# Reshaping a nanobody against the RCK C-terminal domain of STH2172

The surface this nanobody covers combines strands, a helical stretch and neighbouring loops, with hydrophobic side chains lying among polar and charged ones. It belongs to the RCK C-terminal domain of STH2172, an uncharacterized transporter from Symbiobacterium thermophilum.

Target sequence: EVQADLDRSEVDMREVFVSNPEVAGRTLRELNLPNRFGAVVSRVWRGDLQLLPYADMPLELGDRVRVLSRRERQQEVAAYLGDS

Starting nanobody: EVQLVESGGGLVQPGGSLTLSCAASGFTVSSYLMAWYRQAPGKKRELVAYINMIGFTDYMDSVKGRFTISRDNAKNSVYLQMNSLRAEDTAVYYCAKSKDESHYIEPEEYLYWGQGTLVTVSS

All structures and binding changes here are computed, and none has been checked by measurement. Each candidate is built from and compared with the reference, the best design so far. Substitutions are always in the binder, and numbering is sequential along each chain rather than by an antibody scheme.

## p.Asp100Thr and p.His103Tyr

Modelled with the target, this variant is seemingly a stronger binder than the starting design, which cannot be placed reliably. In the binder's CDR3 loop, Tyr103 rests against target Pro34 and Val40, plausible partners for an aromatic ring, while Thr100 makes no lasting contact. Neither substitution is isolated, and both enter the new reference.

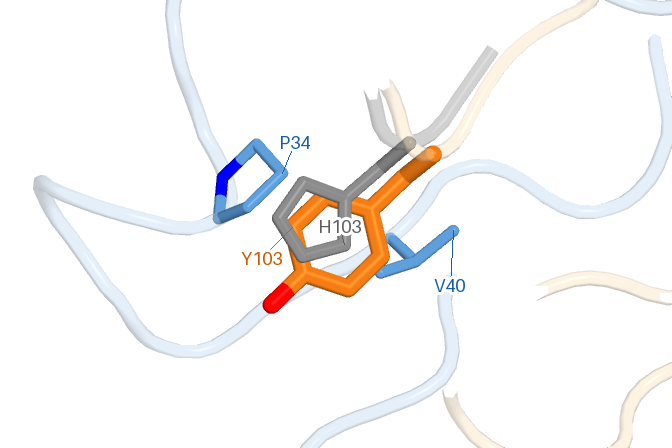
The p.His103Tyr site, with the old side chain gray, the new one orange, and target Pro34 and Val40 blue. Each close-up shows one of several predicted models, with close polar atoms joined by dashes; the discussion ignores those that don't recur across predictions.

## p.Phe56Asn, p.Asp58Trp, p.Tyr103Thr and p.Tyr104Met

Judged against the reference, this candidate's predicted hold is far looser. It gives up aromatic rings that meet the target, along with binder Asp58's salt bridge to target Arg43. No dependable complex emerges, and the losses cannot be separated.

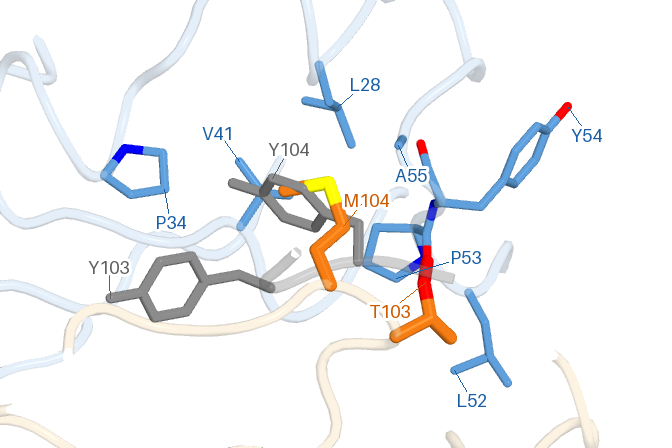
The p.Tyr104Met and p.Tyr103Thr sites with target Leu28, Pro34 and Val41.

## p.Tyr50Leu, p.Ile54Phe, p.Tyr103Phe and p.Ile105Met

Introduced together, these substitutions are a slight predicted setback. Binder Phe54 reaches target Val2 and Ala4, and Met105 preserves the backbone hydrogen bond to target Ala55. However, Phe103 loses target Val40 and binder Tyr104 loses target Pro53, which may outweigh the gains.

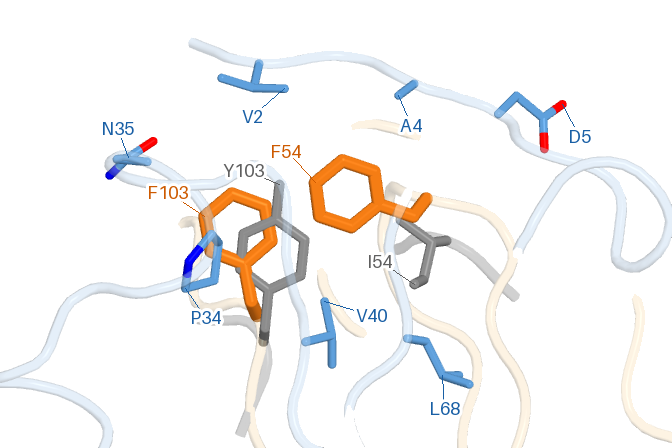
The p.Ile54Phe and p.Tyr103Phe sites with target Val2, Ala4, Pro34 and Val40.

## p.Ile54Phe, p.Asp58Leu, p.Ile105Pro and p.Glu106Asp

This combination appears to impair binding in the model, leaving the binder's placement uncertain. Leu58 cannot form a salt bridge with target Arg43, and shortening binder Glu106 may strain its pairing with target Arg29.

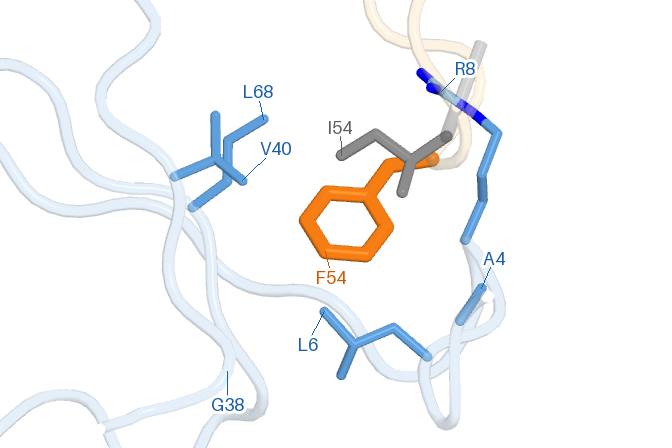
The p.Ile54Phe site with target Leu6, Val40 and Leu68.

## p.Asp58Leu

The p.Asp58Leu substitution is expected to leave the nanobody less able to bind. In the reference, Asp58 of the CDR2 loop pairs with target Arg43 and touches target Leu52. Leucine is similar in size but uncharged, so the missing salt bridge is the likely cause, though the new complex is too uncertain to inspect.

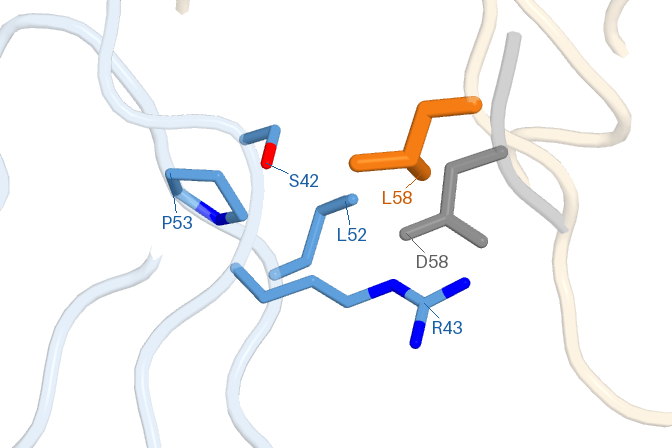
The p.Asp58Leu site with target Ser42, Arg43 and Leu52.

## p.Tyr104Gly

The p.Tyr104Gly variant, modelled with the target, is seemingly a far weaker binder. The reference's Tyr104 nestles among target Leu28, Pro34, Val40, Val41, Pro53 and Ala55 and hydrogen-bonds to the Val41 backbone. Glycine has no side chain to fill this hydrophobic pocket, and the binder finds no convincing position, suggesting a lost anchor.

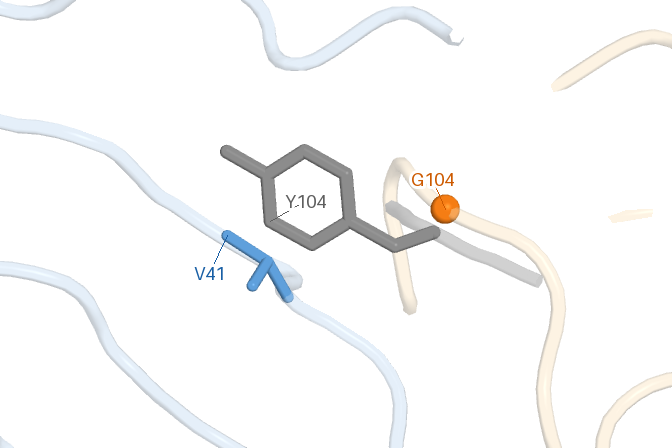
The p.Tyr104Gly site with target Val41, the old binder overlaid on the new pose.

## p.Tyr103Leu

Against the reference, the p.Tyr103Leu variant's computed hold is looser. Leucine is hydrophobic, yet yields no reliable complex. A broad, flat ring may cover target Pro34 and Val40 better than a branched chain does.

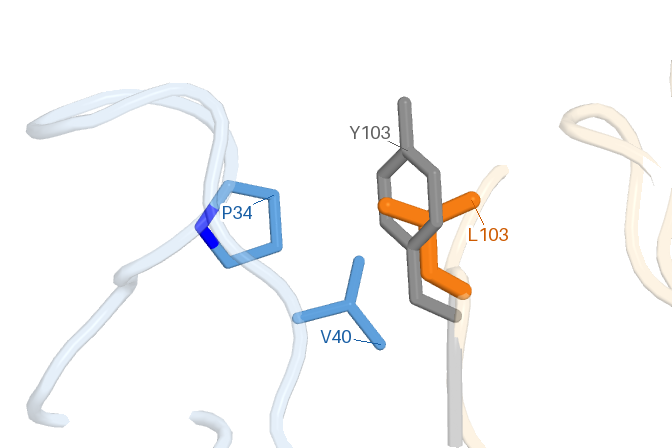
The p.Tyr103Leu site with target Pro34 and Val40.

## p.Asn52Tyr, p.Tyr103Leu, p.Tyr104Leu and p.Ile105Trp

In this binder, these substitutions are a predicted setback. Leucines replace the tyrosines around target Pro34, while bulky rings replace Asn52, which grazes target Val40, and Ile105, which meets target Tyr54. The new contacts are unclear, but p.Tyr103Leu is already unfavorable alone.

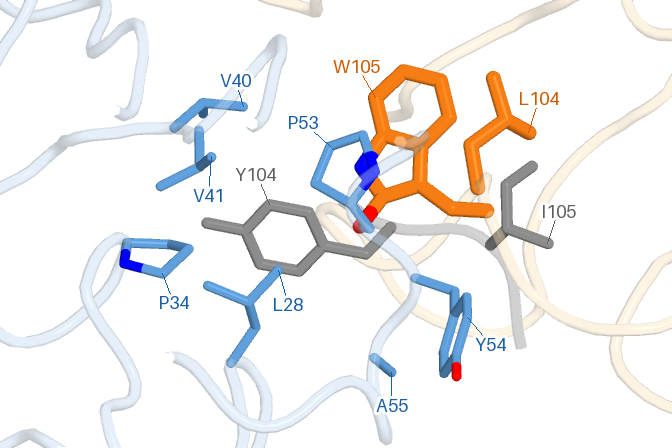
The p.Tyr104Leu and p.Ile105Trp sites with target Pro34, Val41 and Tyr54.

## p.Tyr104Asp

What is modelled here is p.Tyr104Asp, and it appears to impair binding severely. No trustworthy arrangement results. Aspartate probably underfills the tyrosine's pocket, and burying a charge among the target's nonpolar side chains would be costly.

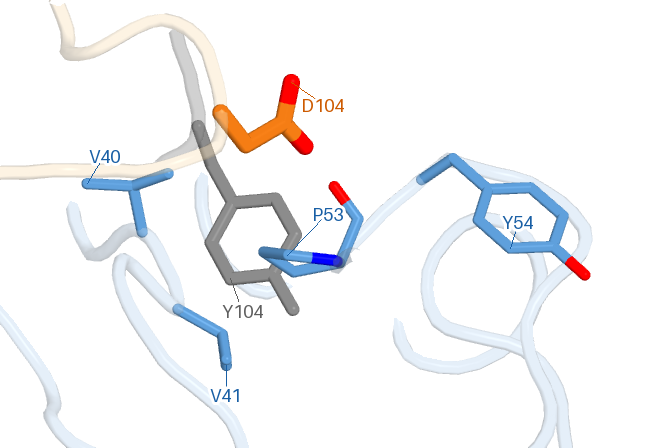
The p.Tyr104Asp site with target Val40, Val41 and Pro53, the old binder overlaid on the new pose.

## p.Phe56His

The p.Phe56His substitution is predicted to leave the nanobody far better able to bind. Like phenylalanine, histidine lies against target Ser42 and Leu68, but its smaller, polar ring may better suit this partly polar strand surface. Nearby, binder Tyr50 gains a hydrogen bond to the target's Ser42 backbone and contact with its Pro53, while binder Ile54 trades target Val40 for Leu68. This candidate becomes the reference.

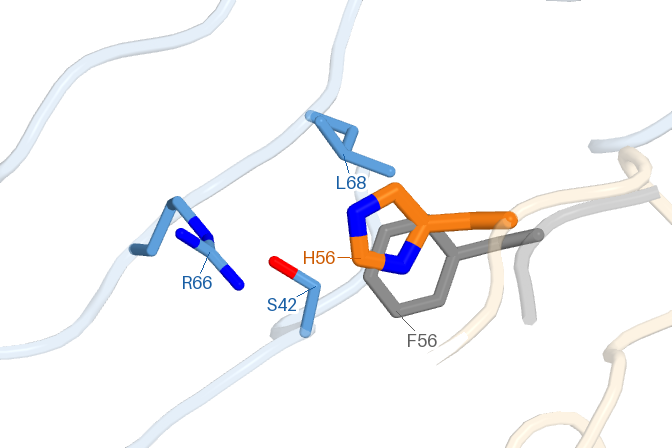
The p.Phe56His site with target Ser42, Arg66 and Leu68.

## p.Ile54Arg, p.Asp58Ile, p.Ile105Phe and p.Glu106Gln

In the modelled complex, this variant is seemingly a far weaker binder. It removes the acidic groups that pair with target Arg29, Arg43 and Arg66, and puts a charge where binder Ile54 meets target Leu6 and Leu68. Either could hurt, but the resulting geometry is unreliable.

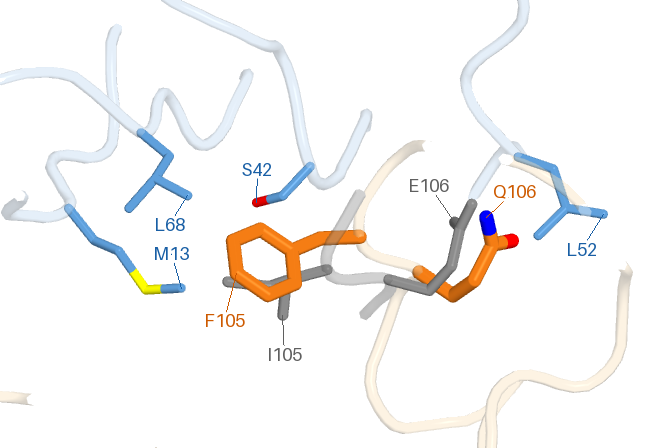
The p.Ile105Phe and p.Glu106Gln sites with target Met13, Ser42 and Leu52, the old binder overlaid on the new pose.

## p.Ile54Phe and p.Asp58Leu

Compared with the reference, this candidate's predicted hold is far looser. The binder has no settled placement, and Leu58 cannot keep the salt bridges to target Arg43 and Arg66. That substitution is the likelier cause, given its earlier result alone.

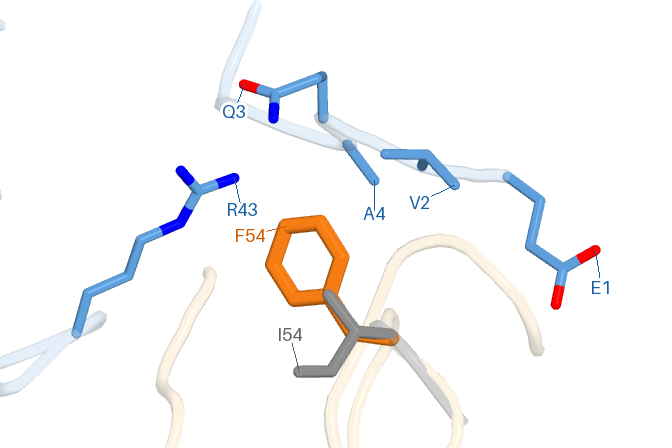
The p.Ile54Phe site with target Val2, Gln3 and Ala4, the old binder overlaid on the new pose.

## p.Ile54Phe

Introduced alone, p.Ile54Phe is roughly neutral for predicted binding. The ring keeps target Leu68 and exchanges Leu6 for Val11 and Val40, one hydrophobic patch for another. Target Arg66 loses its salt bridge to binder Asp58 but gains a hydrogen bond with binder His56. The reference stands, and the previous loss points more firmly to p.Asp58Leu.

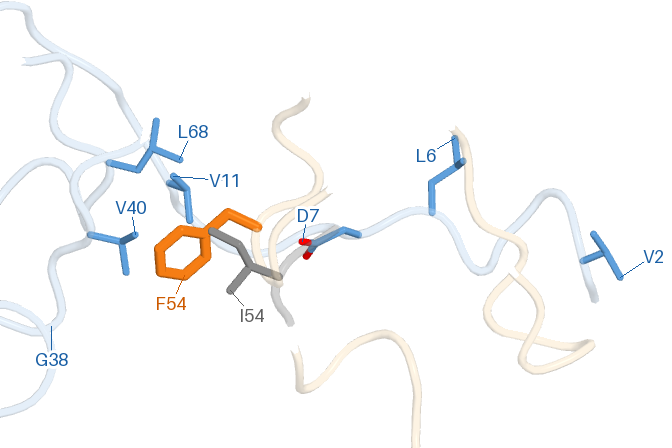
The p.Ile54Phe site with target Leu6, Val11, Val40 and Leu68.

## p.Met53Ser, p.Ile54Phe, p.Thr100Asp and p.Pro107Arg

Modelled together, these substitutions appear to enhance binding greatly. The binder shifts, and its Phe54 now lies across target Pro34, Gly38, Ala39 and Val40. Where Pro107 only brushes the target, Arg107 leans on target Tyr54 and forms a salt bridge with target Asp56.

Binder Ser53 gives up methionine's contact with target Gln3, the restored Asp100 has no steady partner, and Tyr50 loses its hydrogen bond to target Ser42. The new charge pair and reseated ring plausibly outweigh the losses, though no substitution can claim the gain alone. All four pass into the new reference.

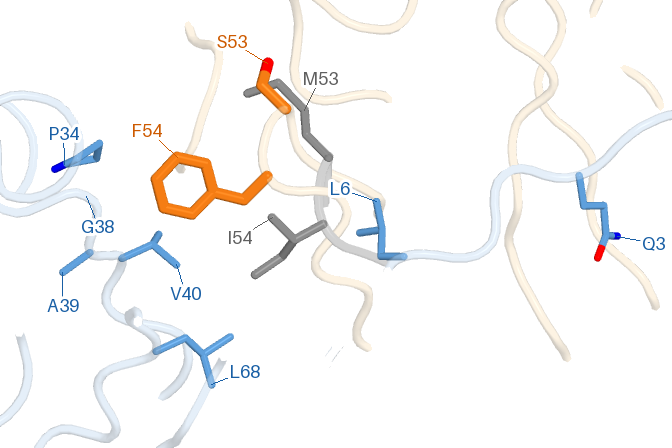
The p.Ile54Phe and p.Met53Ser sites with target Gln3, Pro34, Gly38, Ala39 and Val40.

## p.His56Thr, p.Asp58Trp, p.Glu101Gln and p.Ile105Trp

This set is expected to leave the nanobody far less able to bind. Thr56 loses target Leu68, Trp58 cannot form the salt bridge with target Arg43, and Trp105 loses target Pro53, although Gln101 keeps target Ala55. Binder Arg107's bridge to target Asp56 also breaks, so the damage may span both loops.

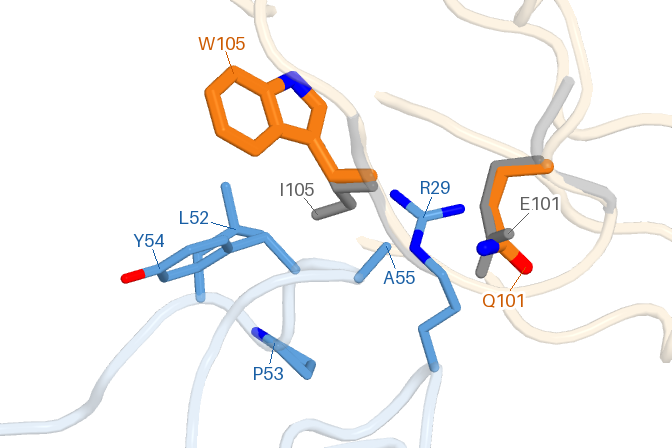
The p.Ile105Trp and p.Glu101Gln sites with target Leu52, Pro53, Tyr54 and Ala55.

## p.His56Val and p.Ile105Pro

Modelled with the target, this variant seemingly binds about as well as the reference, which stays. Val56 keeps target Leu68 but not Ser42. Pro105, lacking an amide hydrogen, loses the backbone bond to target Pro53 while retaining the one to Ala55. New hydrogen bonds to target Gln3, and a salt bridge from binder Glu106 to target Arg29, may compensate.

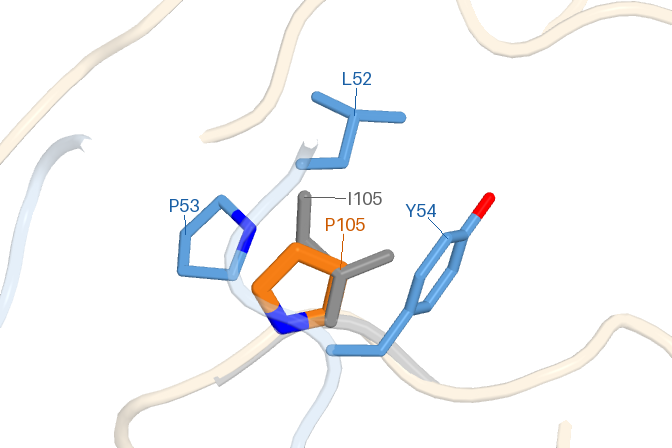
The p.Ile105Pro site with target Leu52, Pro53 and Tyr54.

## p.Phe54Leu

Judged against the reference, the p.Phe54Leu variant's predicted hold is looser. Leucine keeps target Pro34 but loses Gly38, Ala39 and Val40. The ring apparently matters once it sits over this patch of small residues, even though it offers no advantage in the earlier arrangement.

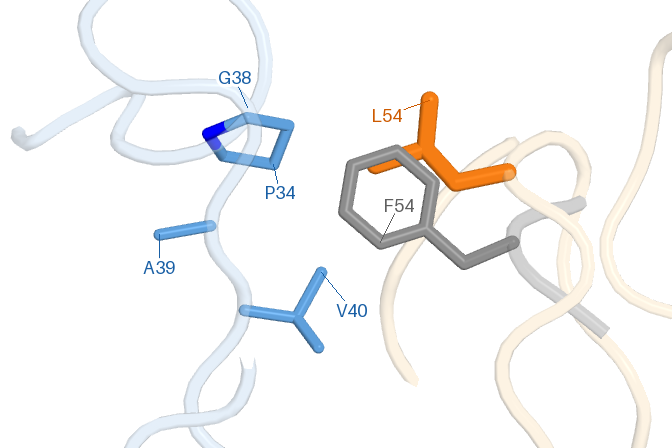
The p.Phe54Leu site with target Pro34, Gly38, Ala39 and Val40.

## p.Asp58Leu, p.Ile105Pro, p.Glu106Asp and p.Arg107Asp

Together, these substitutions are a large predicted setback. The binder docks differently, with its Asp106 and Asp107 pairing with target Arg43. In the old arrangement, Asp107 would face the like charge of target Asp56 and Leu58 would offer Arg43 no charge, which may explain the move.

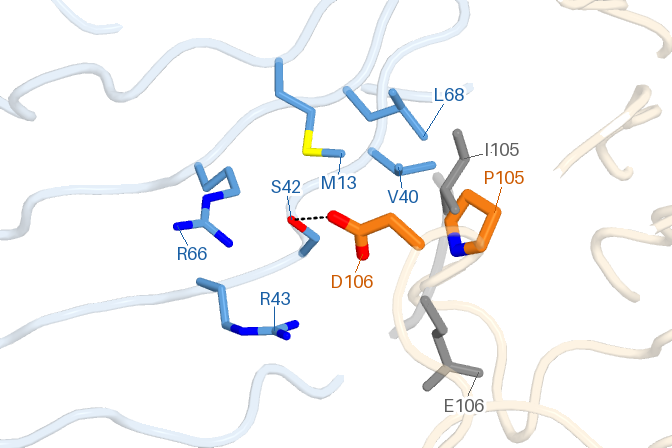
The p.Ile105Pro and p.Glu106Asp sites with target Val40, Arg43 and Leu68, the old binder overlaid on the new pose.

## p.Phe54Ile, p.His56Phe, p.Tyr103His and p.Arg107Pro

What is modelled here is a return to four starting residues, and it appears to impair binding severely. The binder shifts, Pro107 cannot form the salt bridge to target Asp56, and binder Tyr104 loses its hydrogen bond to target Val41. Phe56 spreads over more of the target, including Gly38, Ala39 and Val40, evidently without compensating.

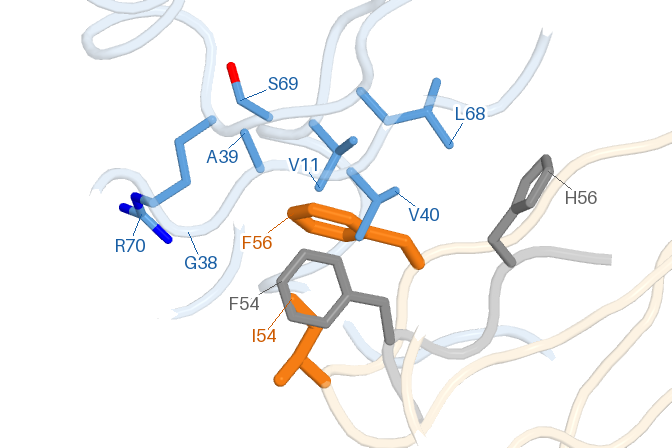
The p.His56Phe and p.Phe54Ile sites with target Val11, Gly38, Val40 and Leu68.

## What this target wants from a binder

The best design overall carries p.Met53Ser, p.Ile54Phe, p.Phe56His, p.His103Tyr and p.Pro107Arg. Its interface is modelled with confidence, and it is predicted to bind far better than the starting nanobody.

Final sequence: EVQLVESGGGLVQPGGSLTLSCAASGFTVSSYLMAWYRQAPGKKRELVAYINSFGHTDYMDSVKGRFTISRDNAKNSVYLQMNSLRAEDTAVYYCAKSKDESYYIEREEYLYWGQGTLVTVSS

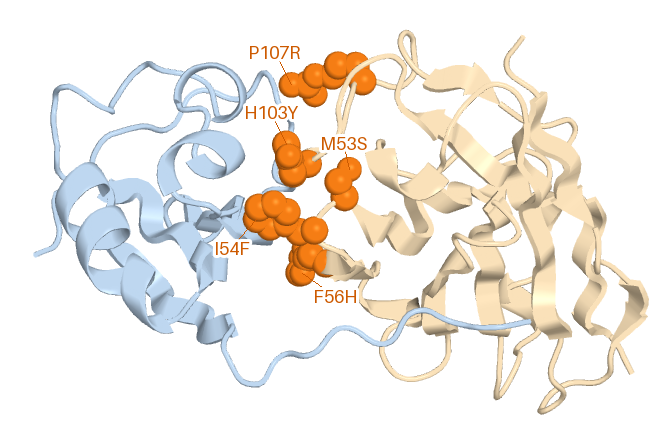
The whole final complex, with the target pale blue, the binder pale orange and side chains that differ from the start as orange spheres.

In the binder's CDR3, the predictions favor Tyr104 filling the hydrophobic pocket and bonding to the target's Val41 backbone, with an aromatic Tyr103 against target Pro34. Ile105 pairs its backbone with target Pro53 and Ala55, and its side chain seems more negotiable. Arg107 complements target Tyr54 and Asp56, although it is never tested alone.

In CDR2, they favor phenylalanine at 54 over the target's Gly38 to Val40 stretch, and aspartate at 58 facing target Arg43. At binder position 56, histidine is much preferred to phenylalanine, while valine is tolerated alongside p.Ile105Pro.

The predictions argue against emptying the Tyr104 pocket or placing an acid in it, replacing the binder's rings at 54 or 103 with leucine, and trading its Asp58 for a hydrophobic residue.